# Fitting a minibinder to an archaeal MPN domain

This site on an archaeal MPN domain-containing protein posed a mixed chemical problem. Methionine, phenylalanine and leucine side chains lay among carboxylates, arginines and accessible backbone groups, so a binder had to cover nonpolar surface without stranding polar atoms that would otherwise pair with water. All structures and binding outcomes here were computed, and none was measured in an assay.

Target sequence: MWLIKKDTLQMIMEASKDSYPREFGALLRAEDNVIYEIALVPGTIQSDRYTLFYMYSKPIDFSLVGSVHSHPSGITKPSDEDLRMFSLTGKIHIIVGYPYNLKDYSAYDRSGNKVPLEIIGD

Starting 90-residue minibinder: MKKEILEELLKMSSEELFELLIKVGFKNLFDEEKADRLYNEVVGAYYEFVKKSKQYPEGHPYYKKSLKYFQSAASAIRAYLRLYLERKAQ

Two binder helices faced the site. On helix 3, K34, R37 and E41 formed salt bridges with target D7, E37 and R29, respectively. Helix 4 ran from the target loop around Q46, past target R22 and F24, to the target helix carrying M11, E14, A15 and D18.

Each variant was made from the incumbent, the best design up to that point, and compared with it. Mutations always refer to the binder, and they were carried forward only when a variant became the incumbent.

## Helix 4 and the target's loops

K65R+R78M left predicted binding about where it started. Binder K65 had hydrogen-bonded to the backbone of target Q46, whereas arginine rested against that residue. At position 78, methionine still lay against target D18 but could not keep the salt bridge. That bridge seemed dispensable in this combination, perhaps because binder R82 also paired with D18.

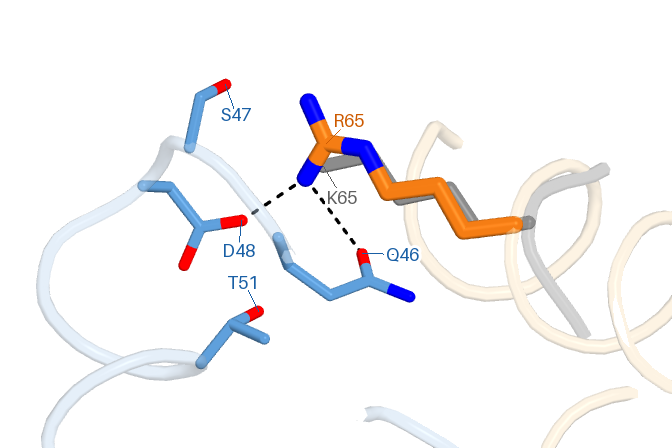
K65R beside target Q46, S47, D48 and T51, with the old side chain in gray, the new one in orange and target residues in blue. In every panel, a dashed line is a polar contact in that particular model; the discussion ignores those that don't recur across predictions.

K68E had essentially no predicted effect. The lysine had leaned on target Q46, while the glutamate found no lasting partner, and binder K65 picked up a contact with target I45. Tolerance of a full charge reversal suggested that little depended on a positive charge here. The starting design remained the incumbent.

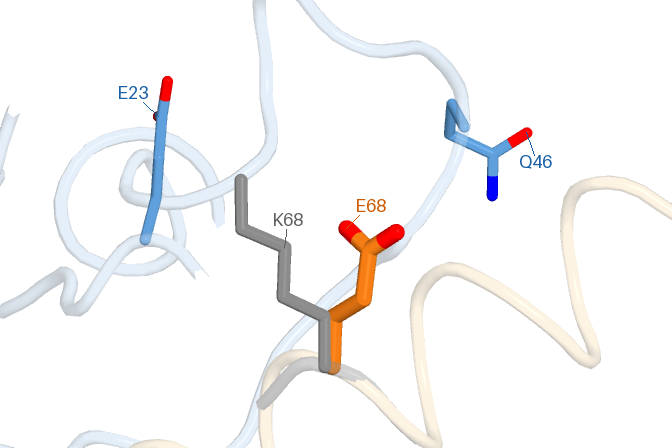
K68E with target E23 and Q46.

S72D was predicted to bind more tightly and became the incumbent. Serine had touched target F24 and hydrogen-bonded to the backbone of target G25. Aspartate packed against both and formed a salt bridge with target R22, while binder K68 gained a hydrogen bond to the backbone of target E23. Aspartate is both charged and somewhat larger than serine, so this variant alone could not separate electrostatics from a fuller fit.

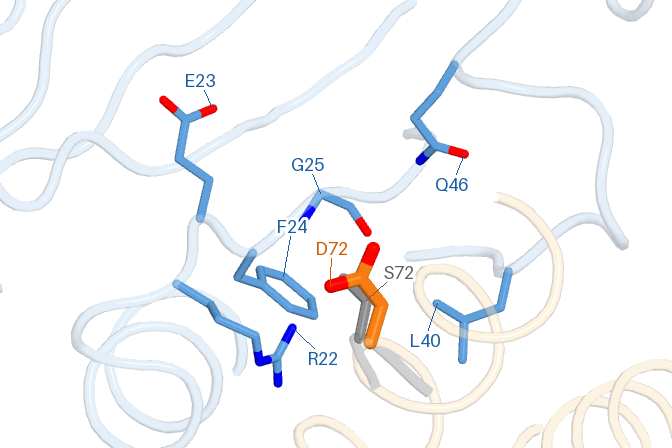
S72D among target R22, E23, F24 and G25.

Y62L+R78Q produced a large predicted loss and was not kept. Binder Y62 had both packed against and hydrogen-bonded to target Y50, but leucine made no stable contact. Glutamine at 78 stayed against target D18 without the salt bridge. The binder also shifted on the target: its A79 and Y80 came away from target M11, and its R82 no longer lay against target E14. Loosening two well-separated points on one helix may have allowed that movement, but neither mutation could be blamed individually.

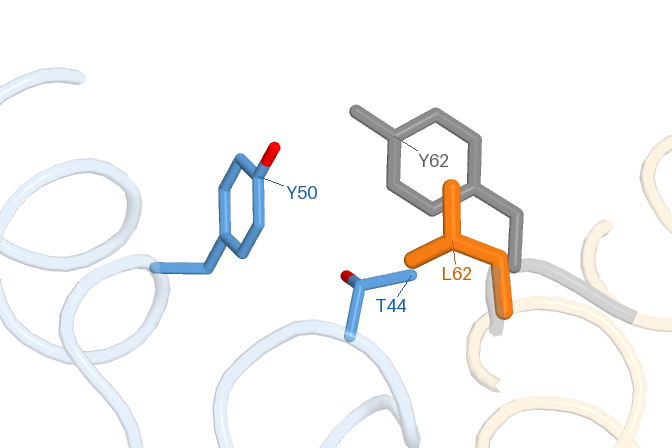
Y62L with target T44 and Y50.

With D72N, computed binding held level. Asparagine gave up the salt bridge to target R22, stayed against target F24 and hydrogen-bonded to the backbone of target G25. Nearby contacts were reshuffled: among other changes, binder A76 met target F24 and binder L38 met target L40, while binder K68 lost its backbone hydrogen bond. Since a neutral residue of similar size did about as well, charge was probably not the main advantage of aspartate over serine. The incumbent kept D72.

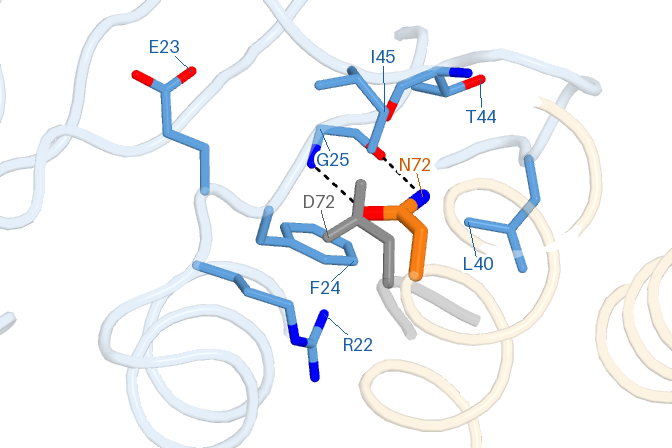
D72N near target R22, F24, G25 and L40.

K65Q made no appreciable difference to predicted affinity. In the incumbent, binder K65 now lay against target Y50, and glutamine merely grazed target Q46. The lysine had already changed partners between models, as might be expected of a flexible surface residue with no fixed role.

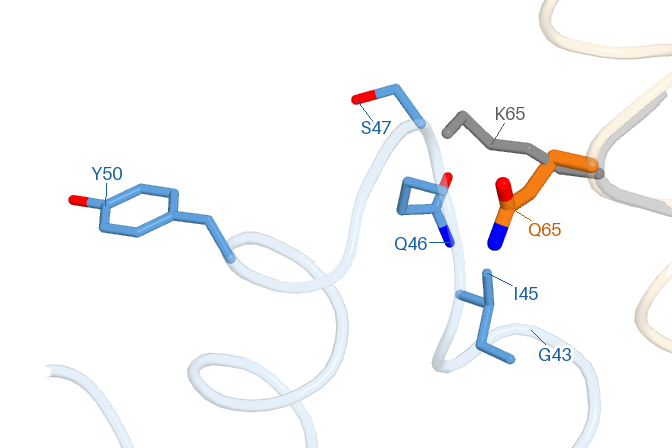
K65Q with target I45, Q46, S47 and Y50.

For Y62S+Q71E, the predicted effect was neutral. Serine lost the tyrosine's interactions with target Y50, while glutamate at 71 kept the contact with target R22 and added a salt bridge. The new bridge might have offset the missing ring, or both changes might have mattered little. Either way, removing binder Y62 did not always bring the large predicted loss seen with Y62L+R78Q.

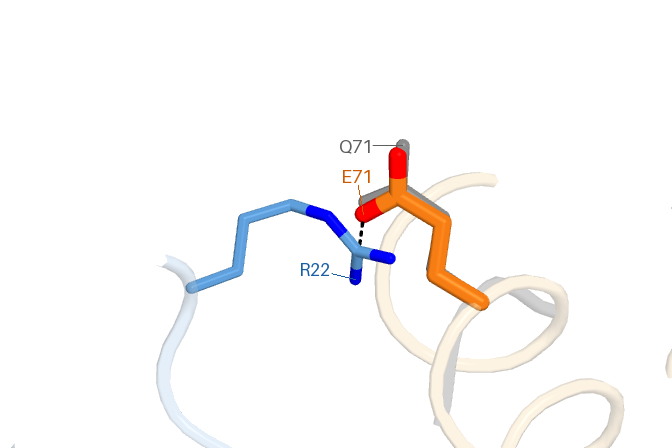
Q71E beside target R22.

Q71D on its own was predicted to bind about as well as the incumbent. Like glutamate, aspartate stayed against target R22 and formed a salt bridge with it. Pairing charges requires both groups to shed some water, and that cost may have cancelled the attraction. The incumbent still carried only S72D.

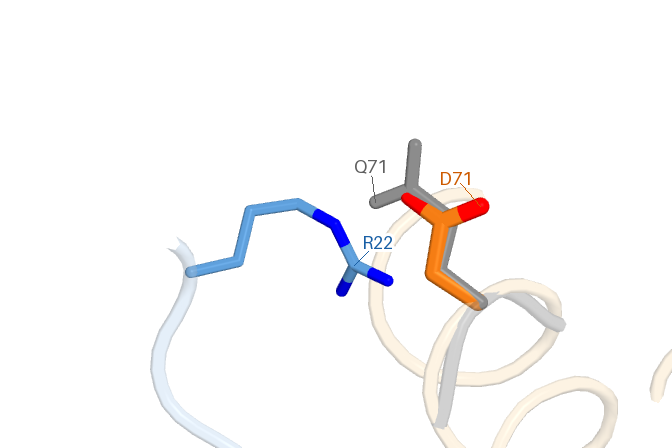
Q71D next to target R22.

## Around target A15, M11 and L40

S75L sent computed binding sharply down and was dropped. Serine had sat against target A15 and D18, hydrogen-bonding to D18 and to target S19. Leucine touched all of these and reached target F24 as well, but it had no hydroxyl for those bonds. Binder R78 also lost its hold on target D18, and binder A79 separated from target M11. The likely explanation was that a bulky hydrocarbon in a close, polar spot both removed hydrogen bonds and displaced its neighbours.

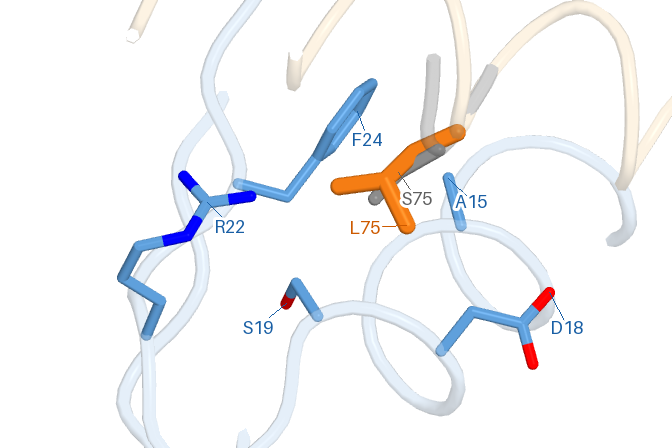
S75L among target A15, D18, S19 and F24.

Y80F left predicted affinity unchanged. Phenylalanine lay against target M11 just as tyrosine had. Aromatic rings are good partners for methionine's polarizable side chain, and the ring apparently supplied this contact without help from the hydroxyl.

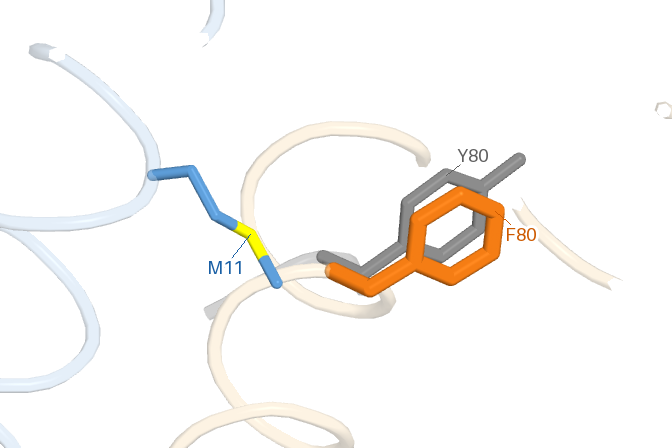
Y80F beside target M11.

V42A gave a predicted gain and joined S72D in the incumbent. At this helix 3 position, valine and alanine both only brushed target L40. The visible change lay one turn away, where binder L38 now packed against that same target leucine. Alanine is smaller and favors a helix more than β-branched valine does, so it may have let helix 3 settle more comfortably. The L38 contact was not necessarily the whole explanation, since it had also appeared with D72N without a predicted gain.

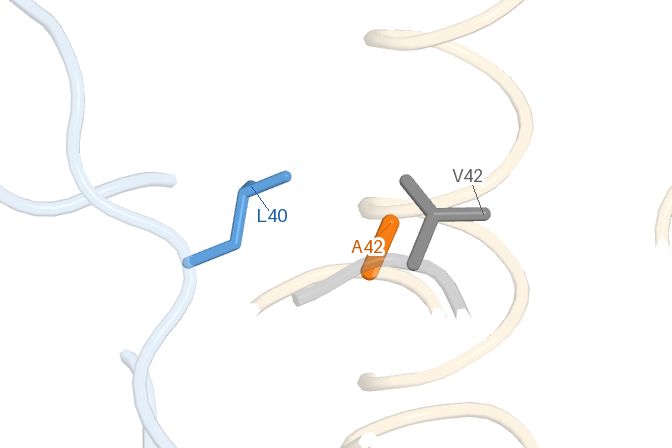
V42A with target L40.

## The polar and charged contacts

K68R was neutral for predicted binding. Arginine preserved the lysine's hydrogen bond to the backbone of target E23 and added packing against that residue, while binder Y69 lost contact with target P42. Both side chains are long hydrogen-bond donors, and they appeared interchangeable here.

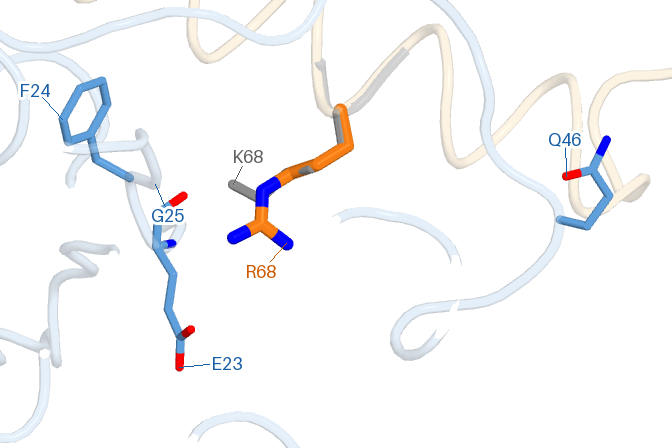
K68R near target E23, F24, G25 and Q46.

Computed binding stayed about the same with Q71W. Glutamine had been hydrogen-bonding to target R22 in this incumbent; tryptophan lost that bond but remained against the arginine, and binder Y69 gained a contact with target G43. Position 71 had now accepted an amide, acids and a large aromatic ring, which suggested plenty of room and little chemical preference.

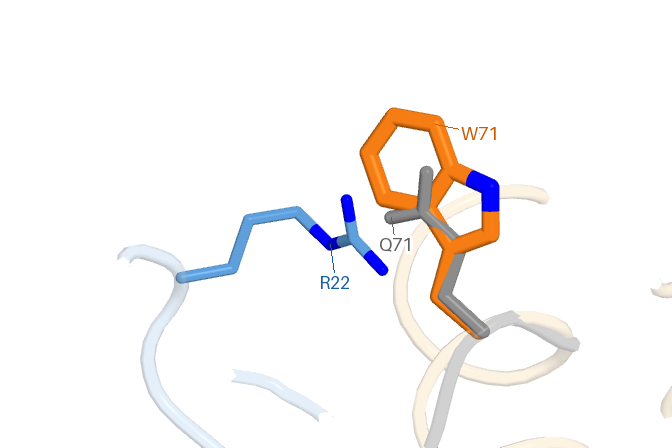
Q71W alongside target R22.

E41S+K65E brought neither a predicted gain nor a loss. Serine at 41 still touched target L40 but gave up both the hydrogen bond to its backbone and the salt bridge to target R29. Binder K65, here paired with target D48, became a glutamate that scarcely reached target T51. Elsewhere, binder K68 lost its bond to target E23 and binder A76 left target L40. The contacts did not explain why so many losses were tolerated.

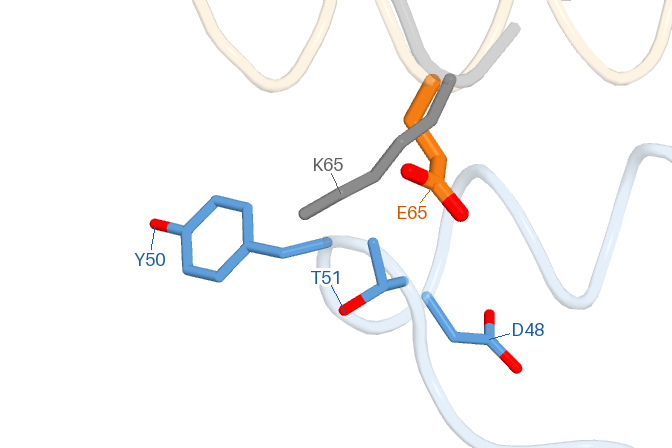
K65E with target D48, Y50 and T51.

R82H also matched the incumbent in predicted affinity. Histidine stayed against target E14 but lost the salt bridge to target D18, and binder E86 no longer sat close to the like-charged E14. Relief of that repulsion could have balanced the lost attraction, or the bridge may simply have contributed little while binder R78 was available.

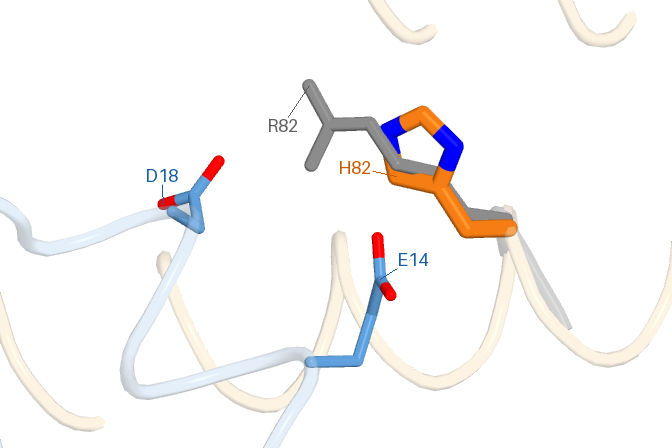
R82H beside target E14 and D18.

K65Y+D72V showed no clear change in computed binding. Tyrosine replaced the salt bridge to target D48 with a glancing contact. In this incumbent, binder D72 lay against target F24 and G25 and hydrogen-bonded to the G25 backbone, with no bridge to target R22. Valine kept only the F24 contact; binder A76 also reached that ring, and binder K68 lost its backbone bond.

Although the paired mutation limited the inference, aspartate, asparagine and valine had all performed similarly at 72. What they shared was a little more bulk than serine beside target F24. The incumbent remained S72D+V42A.

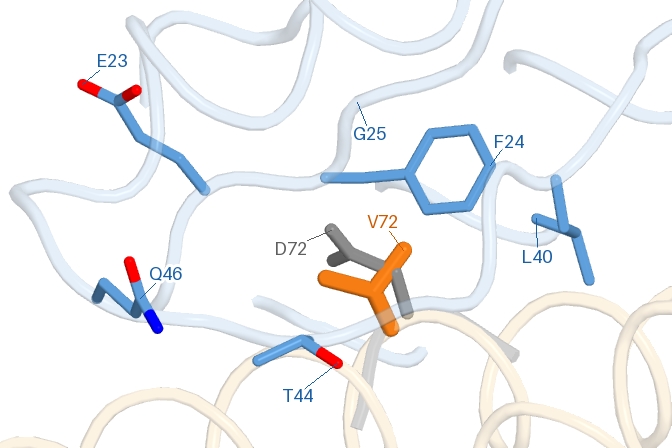
D72V among target E23, F24, G25 and L40.

## The binding face and the residues behind it

L20K+L81I had higher predicted affinity, and both mutations entered the incumbent. Neither position 20 on helix 2 nor position 81 on helix 4 made a lasting target contact, before or after. At the interface, binder L38 gained a contact with target M11. A change in how the binder's helices fitted together might have presented L38 better, but the explanation was indirect, and no variant separated the two mutations.

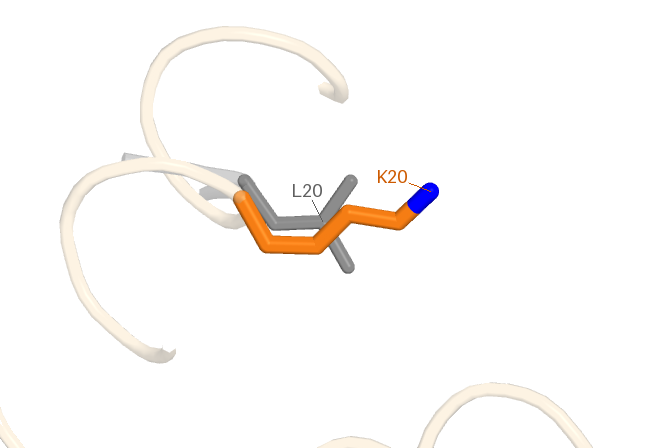
L20K on the binder, with no target residue near enough to be drawn.

K34E+Y69F left computed binding roughly level and was not retained. Reversing the charge at 34 removed the salt bridge with target D7 and put a carboxylate beside target E37. Phenylalanine at 69 exchanged the tyrosine's contact with target T44 for the nonpolar target stretch of L40, V41 and P42. Better hydrophobic packing may have compensated for poorer electrostatics, though both effects could equally have been small.

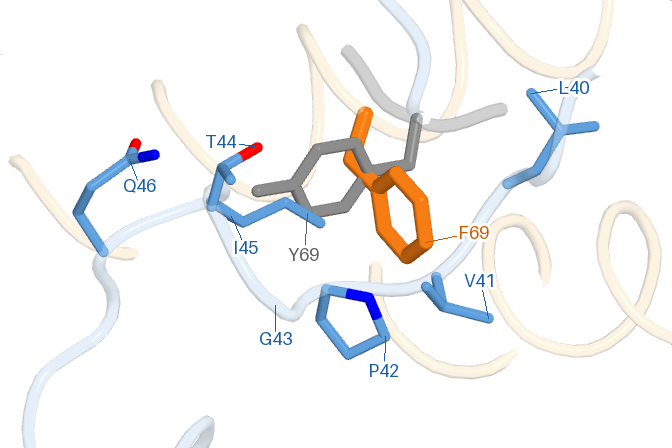
Y69F near target L40, V41, P42 and T44.

A79W was predicted to bind far more weakly, leaving the incumbent in place. Alanine had nestled among target M11, E14 and A15. With tryptophan, the binder could not be placed reliably, so no new contacts could be interpreted. Most plausibly, an indole ring did not fit where the two helices had been close enough for a methyl group to touch.

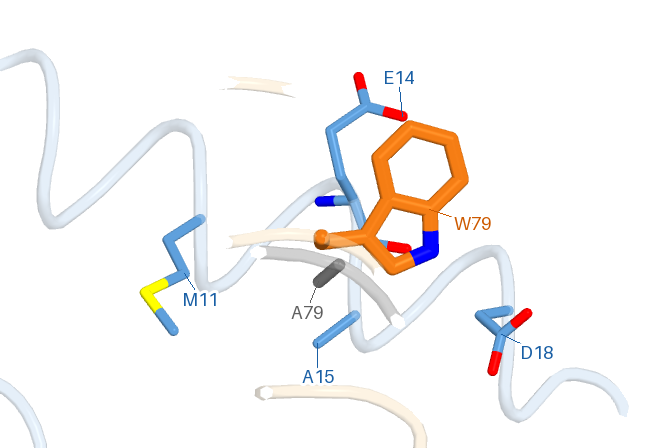
A79W with target M11, E14, A15 and D18.

## The whole interface

The best design overall was L20K+V42A+S72D+L81I. It was predicted to bind much more tightly than the start, and its interface was modelled with confidence.

Final sequence: MKKEILEELLKMSSEELFEKLIKVGFKNLFDEEKADRLYNEAVGAYYEFVKKSKQYPEGHPYYKKSLKYFQDAASAIRAYIRLYLERKAQ

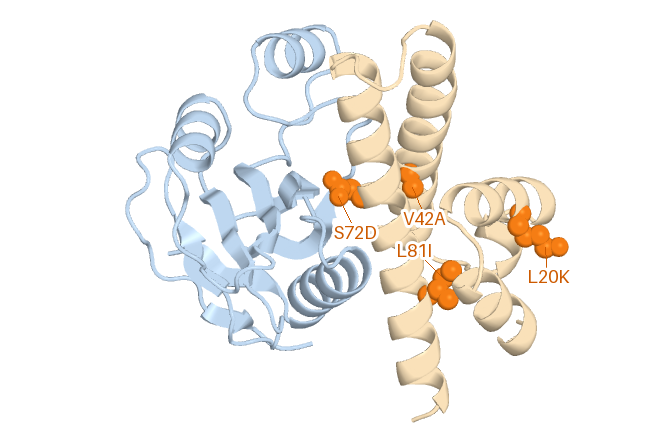
The final complex, with the target in pale blue, the binder in pale orange and side chains that differ from the start as orange spheres.

The predictions most clearly favored small residues where binder helix 4 met the target helix: serine at 75, with a hydroxyl for target D18 and S19, and alanine at 79, against target M11, E14 and A15. At binder position 72 they favored a compact side chain somewhat larger than serine beside target F24, with charge apparently optional. Nonpolar cover for target M11 and L40 came from binder L38, A76, L83 and an aromatic ring at 80, although only position 80 was varied among these. Alanine at 42 and the L20K+L81I pair were also favored, possibly for how they positioned that face.

Binder positions 65, 68 and 71 were permissive, and adding a salt bridge from 71 to target R22 brought no predicted gain. The changes to avoid were bulky residues at 75 or 79 and the Y62L+R78Q combination, which removed the contact with target Y50 together with a bridge to target D18. Overall, the predictions favored a closely seated helix, small and locally polar at its nearest approach, with hydrophobic side chains alongside it to cover target M11 and L40.